# Designing a minibinder against a RelE/ParE family toxin

The target is a RelE/ParE family toxin from a type II toxin-antitoxin system of Lachnospiraceae.

Target sequence: MKRVEYSQLVKRKLLNLKMYIIEKYGEKKAKEIMTSITDRVDLLGSNEESGVSISRMYDIETDYWYIFTNHNYFIYRIEEQKVFIVQMFNEKEDFMMKLFGISGRTQESIDYWGE

Starting binder: MSDEELIELVKELLRTAKEKGANTSAALGLAMYMMSGKAPESEVREGIDNPEKIEEVDKEVDAMLR

In silico complex, binder last:
């Protein structure tokens, strides 16, 4: 089992997300959502290959992977001693789509028509 | 710089690394730091201009941001 380490950027984005949810929906809802996120992300410590391999999905040789949970992409790399969560994007930030062609709707359309 | 310009710069870094046989994992790491505002544009452009140094540049930026 490897440690899951979050970059300072991801820690800050998670704090900002938590504060946003508290303001809009209250502290109880924020705790539920943040716990769901960290429970999913922390599972990478015991199953580091449960995400999507960017190298396998795209023609780029890399040790970066991603998961999607609670409307956010988490990009991580697998290191010898830890799983490092390097970046986080909300699903409405178009970076994953623009960079890799990834979105829930786009992926569903490709699967449906790609046969 | 605009989000579109940022995306195009990141794509150029990745494309250049792949075409020149450089360390594409390091290039993607640098791209992730650039998209977070944690890596200066000049470091990304240096990687594009000198693909053989991408790993060194990524390692320096990664060390500053961990």
């Amino acid at each position: 089992m490897k440690r899951v380490e979050y970059s300072q950027l991801v820690k800050r984005k998670l704090l900002n997300l938590k504060m946003y949810i508290i303001e809009k929906y209250g502290e109880k809802k924020a705790k539920e959502i943040m716990t769901s996120i960290t429970d999913r992300v922390d599972l990478l410590g015991s199953n580091e290959e449960s995400g999507v391999s960017i190298s396998r999905m795209y023609d780029i040789e890399t040790d970066y992977w991603y998961i999607f949970t609670n409307h956010n992409y988490f990009i991580y790399r697998i290191e010898e001693q830890k799983v490092f969560i390097v970046q986080m994007f909300n699903e409405k930030e178009d970076f994953m789509m623009k960079l890799f062609g990834i979105s829930g709707r786009t992926q569903e359309s490709i699967d449906y028509w790609g046969e | 710089m605009s989000d579109e310009e940022l995306i195009e710069l990141v794509k150029e870094l990745l494309r250049t690394a792949k075409e020149k046989g450089a360390n594409t994992s390091a290039a993607l790491g640098l791209a992730m730091y650039m998209m977070s505002g944690k890596a200066p544009e000049s470091e990304v452009r240096e990687g594009i201009d000198n693909p053989e140094k991408i790993e060194e540049v990524d390692k320096e930026v990664d060390a500053m941001l961990r």

All structures and binding outcomes here are computed predictions, and none has been measured in an assay.

## Helices 2 and 4 and their neighbours

If the binder acquires S36->F, the complex is predicted to be far less stable than with the starting design. S36, in binder helix 2, rests against target L9. With phenylalanine there, no reliable binding mode emerges, which suggests that the ring is too large for the space. The starting design remains the incumbent, the best design so far.

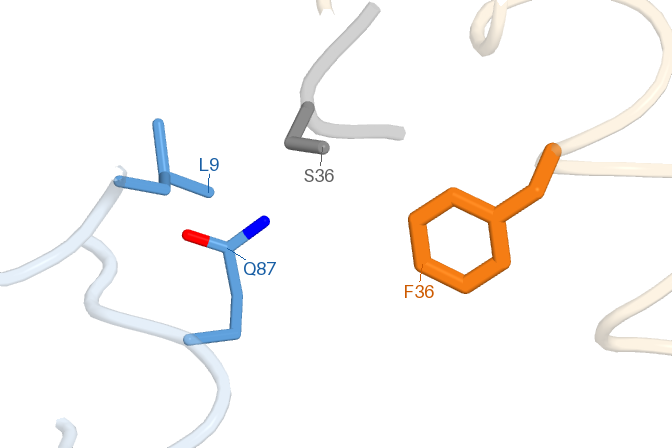
S36->F overlaid on the earlier pose near target L9 and Q87, with the old side chain in gray, the new one in orange and target residues in blue. These views use one predicted model apiece and draw its polar contacts as dashes; some don't hold up in repeat predictions, and the text doesn't count them.

The binder with D62->E is a stronger predicted hit than the incumbent. In helix 4, D62 forms a salt bridge with target R77. Glutamate, one methylene longer, keeps the bridge and also reaches target F84, though it approaches the like charge of target E79. Elsewhere, binder L28 and M32 gain aromatic partners, while K18 loses a hydrogen bond and M35 some packing. The extra reach plausibly improves the fit, and this mutant becomes the incumbent.

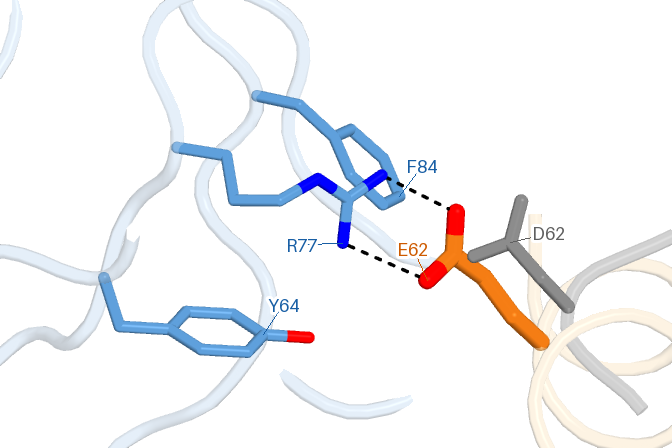
D62->E with target Y64, R77 and F84.

The modelled grip of the K59->E mutant loosens sharply. K59, also in binder helix 4, has no lasting contact with the target, yet reversing its charge leaves the binder without a convincing placement. The contacts do not explain this result.

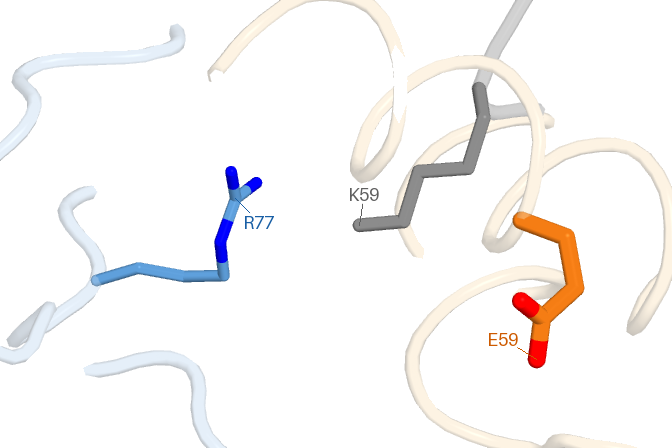
K59->E overlaid on the earlier pose, with target R77.

T24->K on the binder takes predicted binding down from the incumbent's level. T24, in helix 2, hydrogen bonds to the backbone of target E61, whereas lysine only grazes that residue. A positive charge near a glutamate may look attractive, but it apparently cannot replace a short, well-placed hydrogen-bonding group.

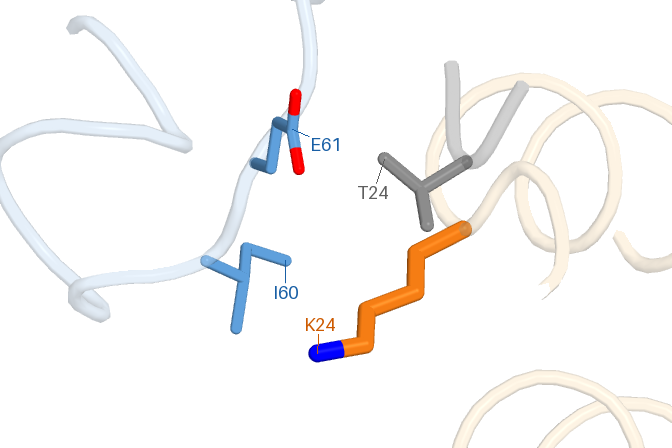
T24->K with target I60 and E61.

The expected effect of L65->R on affinity is detrimental. L65, in binder helix 4, shares a backbone-to-backbone hydrogen bond with target Q8. Arginine loses the bond and hardly meets Q8, and a new salt bridge from binder E4 to target K98 does not compensate. A side chain can influence a backbone contact, presumably by changing how its helix settles.

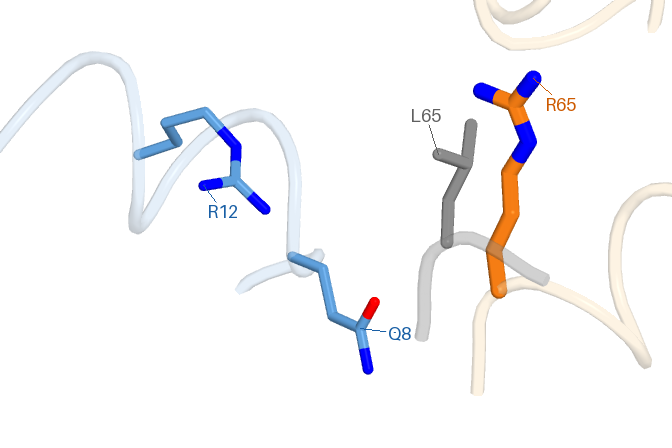
L65->R with target Q8 and R12.

Should the binder take on L28->N, the computed complex becomes much less stable. L28 projects from helix 2 into a largely nonpolar patch formed by target I54, T62, Y64 and F100. Asparagine is similar in size but gives no dependable pose, probably because burying its amide costs hydrogen bonds to water that the patch cannot repay.

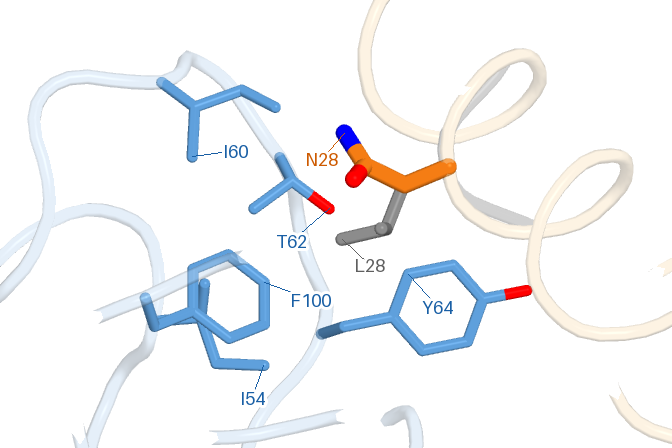
L28->N overlaid on the earlier pose, among target I54, I60, T62, Y64 and F100.

With T24->L, the binder is a far weaker predicted hit than the incumbent. Leucine has no hydroxyl to offer the backbone of target E61, and the binder's placement becomes uncertain. Together with the lysine mutant, this points to a need for threonine's small, polar side chain.

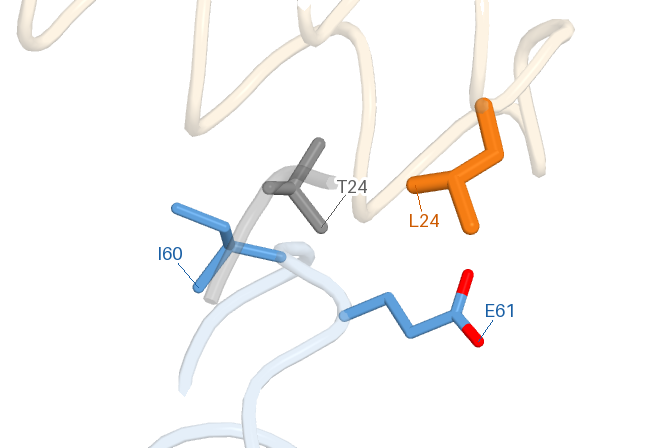
T24->L overlaid on the earlier pose, beside target I60 and E61.

The G47->F mutant is predicted to hold the target more loosely. Neither residue makes a persistent target contact from this site in binder helix 3. Distant contacts shift both ways: binder K18 regains its hydrogen bond to the backbone of target D59, for example, while binder L65 loses its bond to target Q8. Any effect is probably indirect.

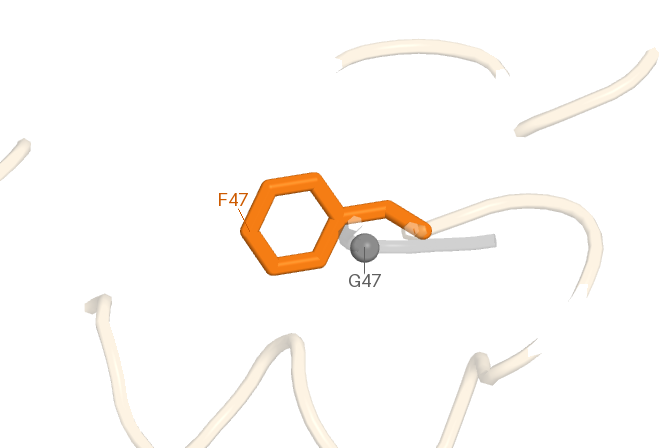
G47->F, with no target residue close enough to be drawn.

M32->V lowers predicted binding relative to the incumbent. From binder helix 2, M32 reaches target Y64, I75, Q87, F89 and F95. Valine retains I75 and Q87, including a hydrogen bond from its own backbone to Q87, but loses the aromatic partners. It seems too short to fill this site.

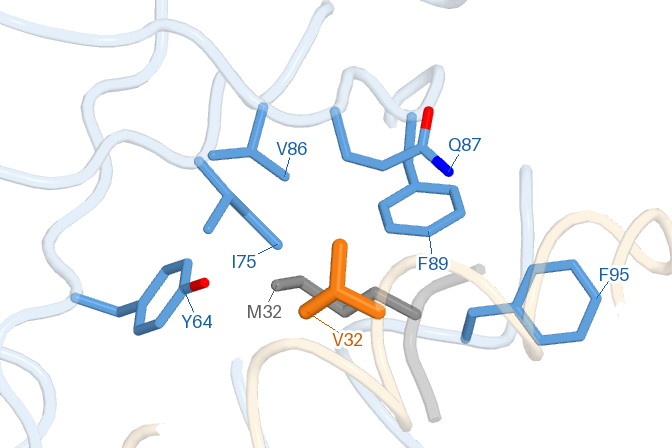
M32->V with target Y64, I75, V86, Q87, F89 and F95.

For L65->K, the computed effect on affinity is unfavorable. The backbone hydrogen bond to target Q8 disappears, and lysine finds no stable contact in its place. Both positively charged replacements thus give up the same anchor at the end of binder helix 4.

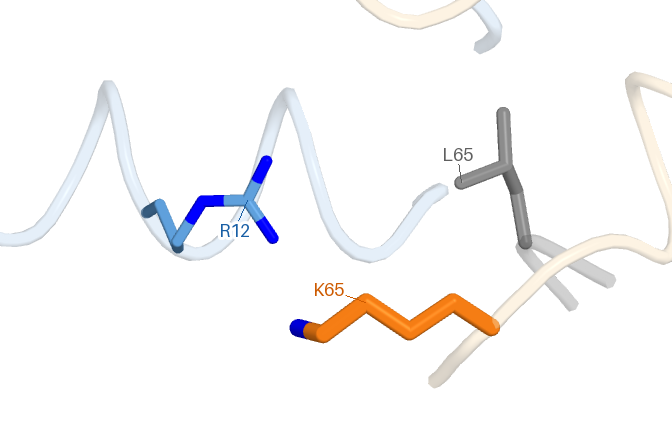
L65->K near target R12, with the old binder overlaid on the new pose.

## The target's E61 loop and the aromatic patch beside it

Assuming the binder acquires S25->M, the complex is expected to be far less stable. S25, in helix 2, nestles against target T62 and hydrogen bonds to T62, D63 and the backbone of D63, while its own backbone pairs with that of target E61. Methionine yields no credible pose, likely because it removes the hydroxyl and crowds this close polar network.

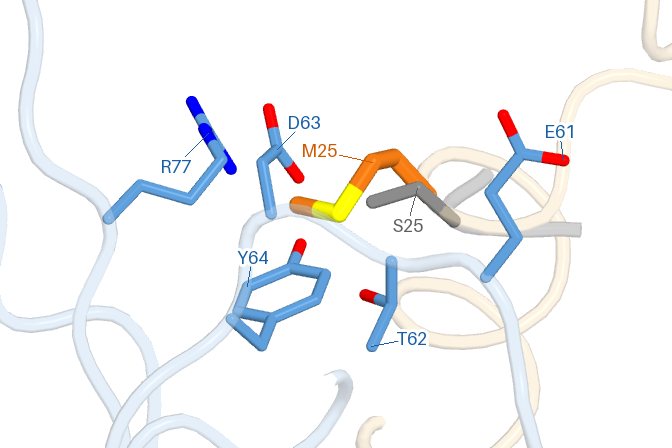
S25->M overlaid on the earlier pose, with target E61, T62, D63 and Y64.

The binder carrying S25->R is a much weaker hit in the prediction. Target E61 and D63 are acidic, yet arginine produces no well-defined complex. As at binder position 24, fitting the loop's geometry appears to matter more than complementing its charge.

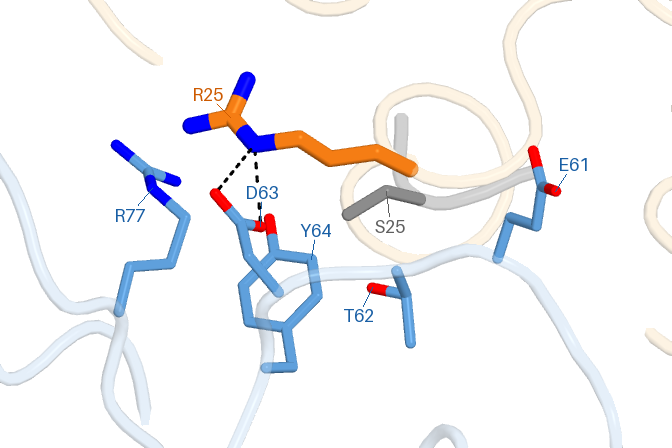
S25->R with target E61, T62, D63, Y64 and R77.

The predicted grip of the L28->W mutant slackens. Tryptophan is hydrophobic, but leucine's packing against target I54, T62, Y64 and F100 gives way to an uncertain placement. The patch probably selects for size and shape as well as nonpolar character.

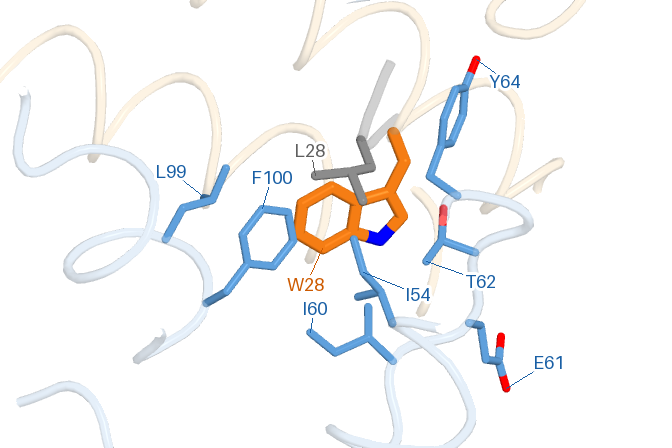
L28->W with target I54, T62, Y64, L99 and F100.

With M32->Y, computed binding falls below the incumbent's. Tyrosine keeps target Y64, I75 and F89 and adds F100, but gives up F95 and both the packing and the backbone hydrogen bond with Q87. Taken with valine, this suggests that methionine's long, flexible chain follows the site better than a short branch or a rigid ring.

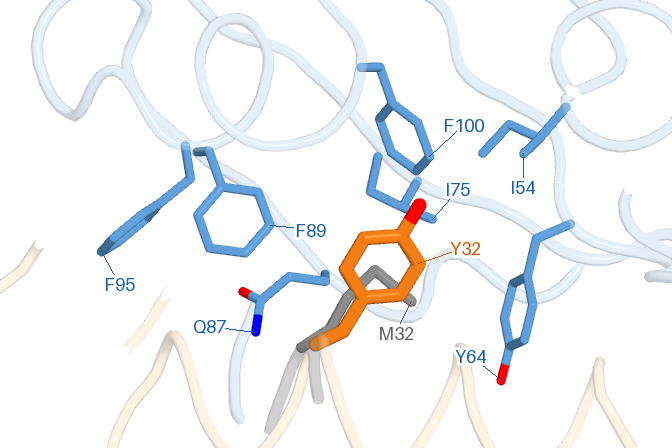
M32->Y with target Y64, I75, Q87, F89, F95 and F100.

The predicted effect of L28->R on affinity is severely detrimental. No trustworthy pose remains once a charged group replaces the leucine lying against target I54, Y64 and F100. Asparagine and arginine both fare worse than tryptophan, so this patch seems to tolerate polarity even less than bulk.

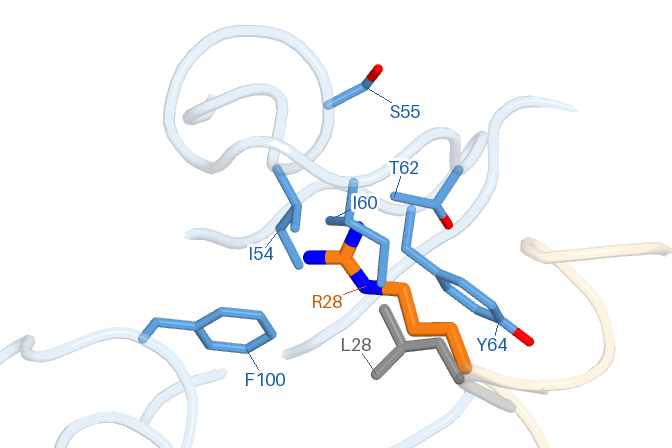
L28->R overlaid on the earlier pose, among target I54, T62, Y64 and F100.

## Backbone contacts at target Q8 and E61

Given L65->F, the binder is predicted to form a far less stable complex. Leucine supports the backbone bond to target Q8, whereas phenylalanine leaves the binding mode unresolved. Charge alone therefore cannot account for the losses at this position, and leucine's shape may be what seats the helix end.

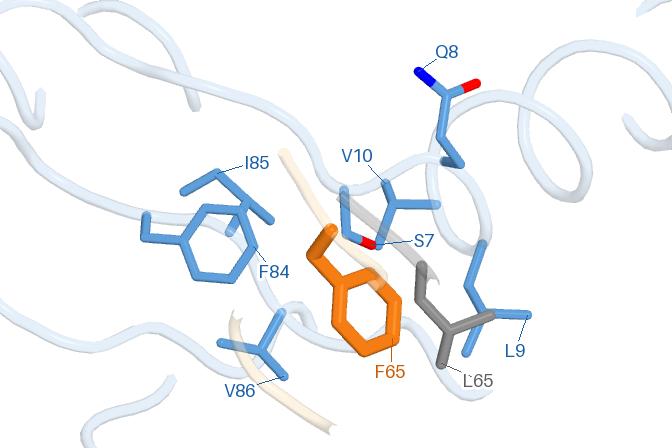
L65->F overlaid on the earlier pose, near target Q8, L9, F84 and V86.

The S25->N binder is a weaker predicted hit than the incumbent. Asparagine still hydrogen bonds to target T62 and the backbone of D63, and lies against T62, D63 and Y64. However, the backbone pairing with target E61 and the bond to the D63 side chain are gone. Preserving part of the network may explain why it costs less than methionine or arginine.

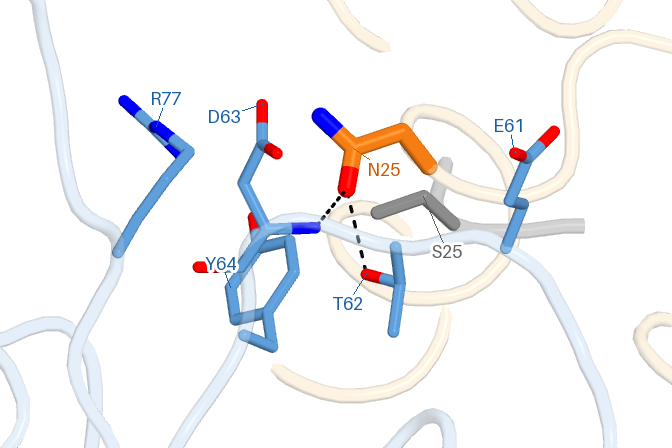
S25->N with target E61, T62, D63, Y64 and R77.

## The C-terminal end of binder helix 2

The modelled grip of the G37->M mutant tightens greatly. G37 has no regular target contact, and methionine only brushes target L9 and R12. Binder K38 no longer sits near the like charge of target R12, although binder V10 loses its packing with target L99, and M32 its backbone bond to target Q87. Reduced repulsion may help, as may methionine's greater helix propensity, but the light new contacts alone do not explain so large a gain. This mutant, which also carries D62->E, becomes the incumbent.

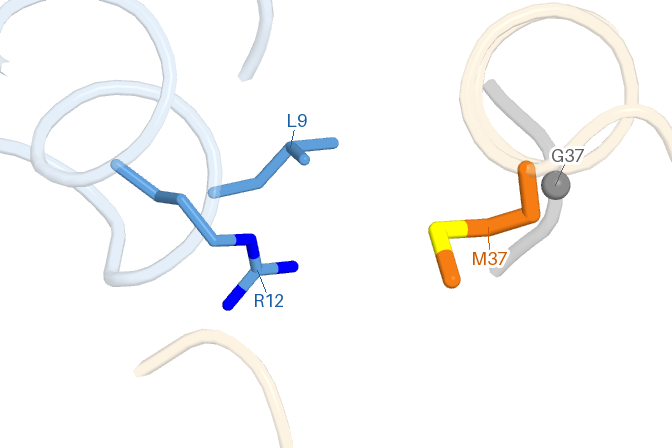
G37->M with target L9 and R12.

M35->Y on the binder raises predicted binding above the new incumbent's. M35 lies against target F89 and F95. Tyrosine keeps both and adds a hydrogen bond to target E93, while binder I7 gains packing with target D94 and F95. A ring tipped with a hydroxyl plausibly suits this border between aromatic and acidic residues. The mutation is kept.

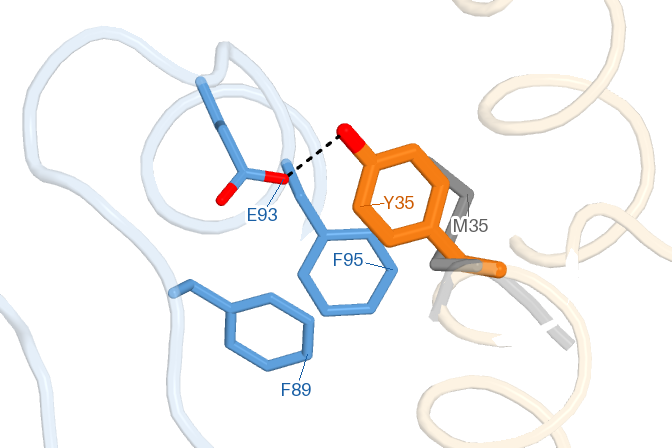
M35->Y with target F89, E93 and F95.

## The interface as a whole

The best design combines D62->E, G37->M and M35->Y. It is predicted to bind far better than the starting design, through a confidently modelled interface.

Final binder: MSDEELIELVKELLRTAKEKGANTSAALGLAMYMYSMKAPESEVREGIDNPEKIEEVDKEVEAMLR

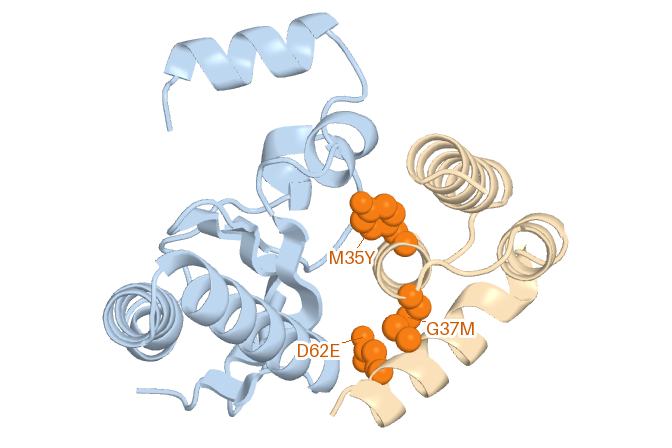
The final complex, with the target in pale blue, the binder in pale orange and the side chains that differ from the start as orange spheres.

The predictions favor a binder whose helix 2 carries most of the interface. Small hydroxyl-bearing residues, T24 and S25, suit the target's E61 to D63 loop. Leucine at 28 and flexible methionine at 32 fit the target's aromatic surface, and tyrosine at 35 combines packing with a bond to target E93. Serine is favored over phenylalanine at 36, where it hydrogen bonds to target K13 and Q87 in the final model, and methionine is favored over glycine at 37.

On binder helix 4, the predictions prefer glutamate at 62, facing target R77, and leucine at 65, whose backbone pairs with target Q8. Binder I7, K11 and L14 in helix 1 add packing around target F95, K98 and L99, though no mutant tests them.

The predictions disfavor longer side chains at binder positions 24 and 25, even with a complementary charge, along with polar or oversized residues at 28, short or rigid ones at 32, and basic or aromatic ones at 65. They also argue against G47->F and K59->E, so a position without steady target contacts should not be assumed free to change.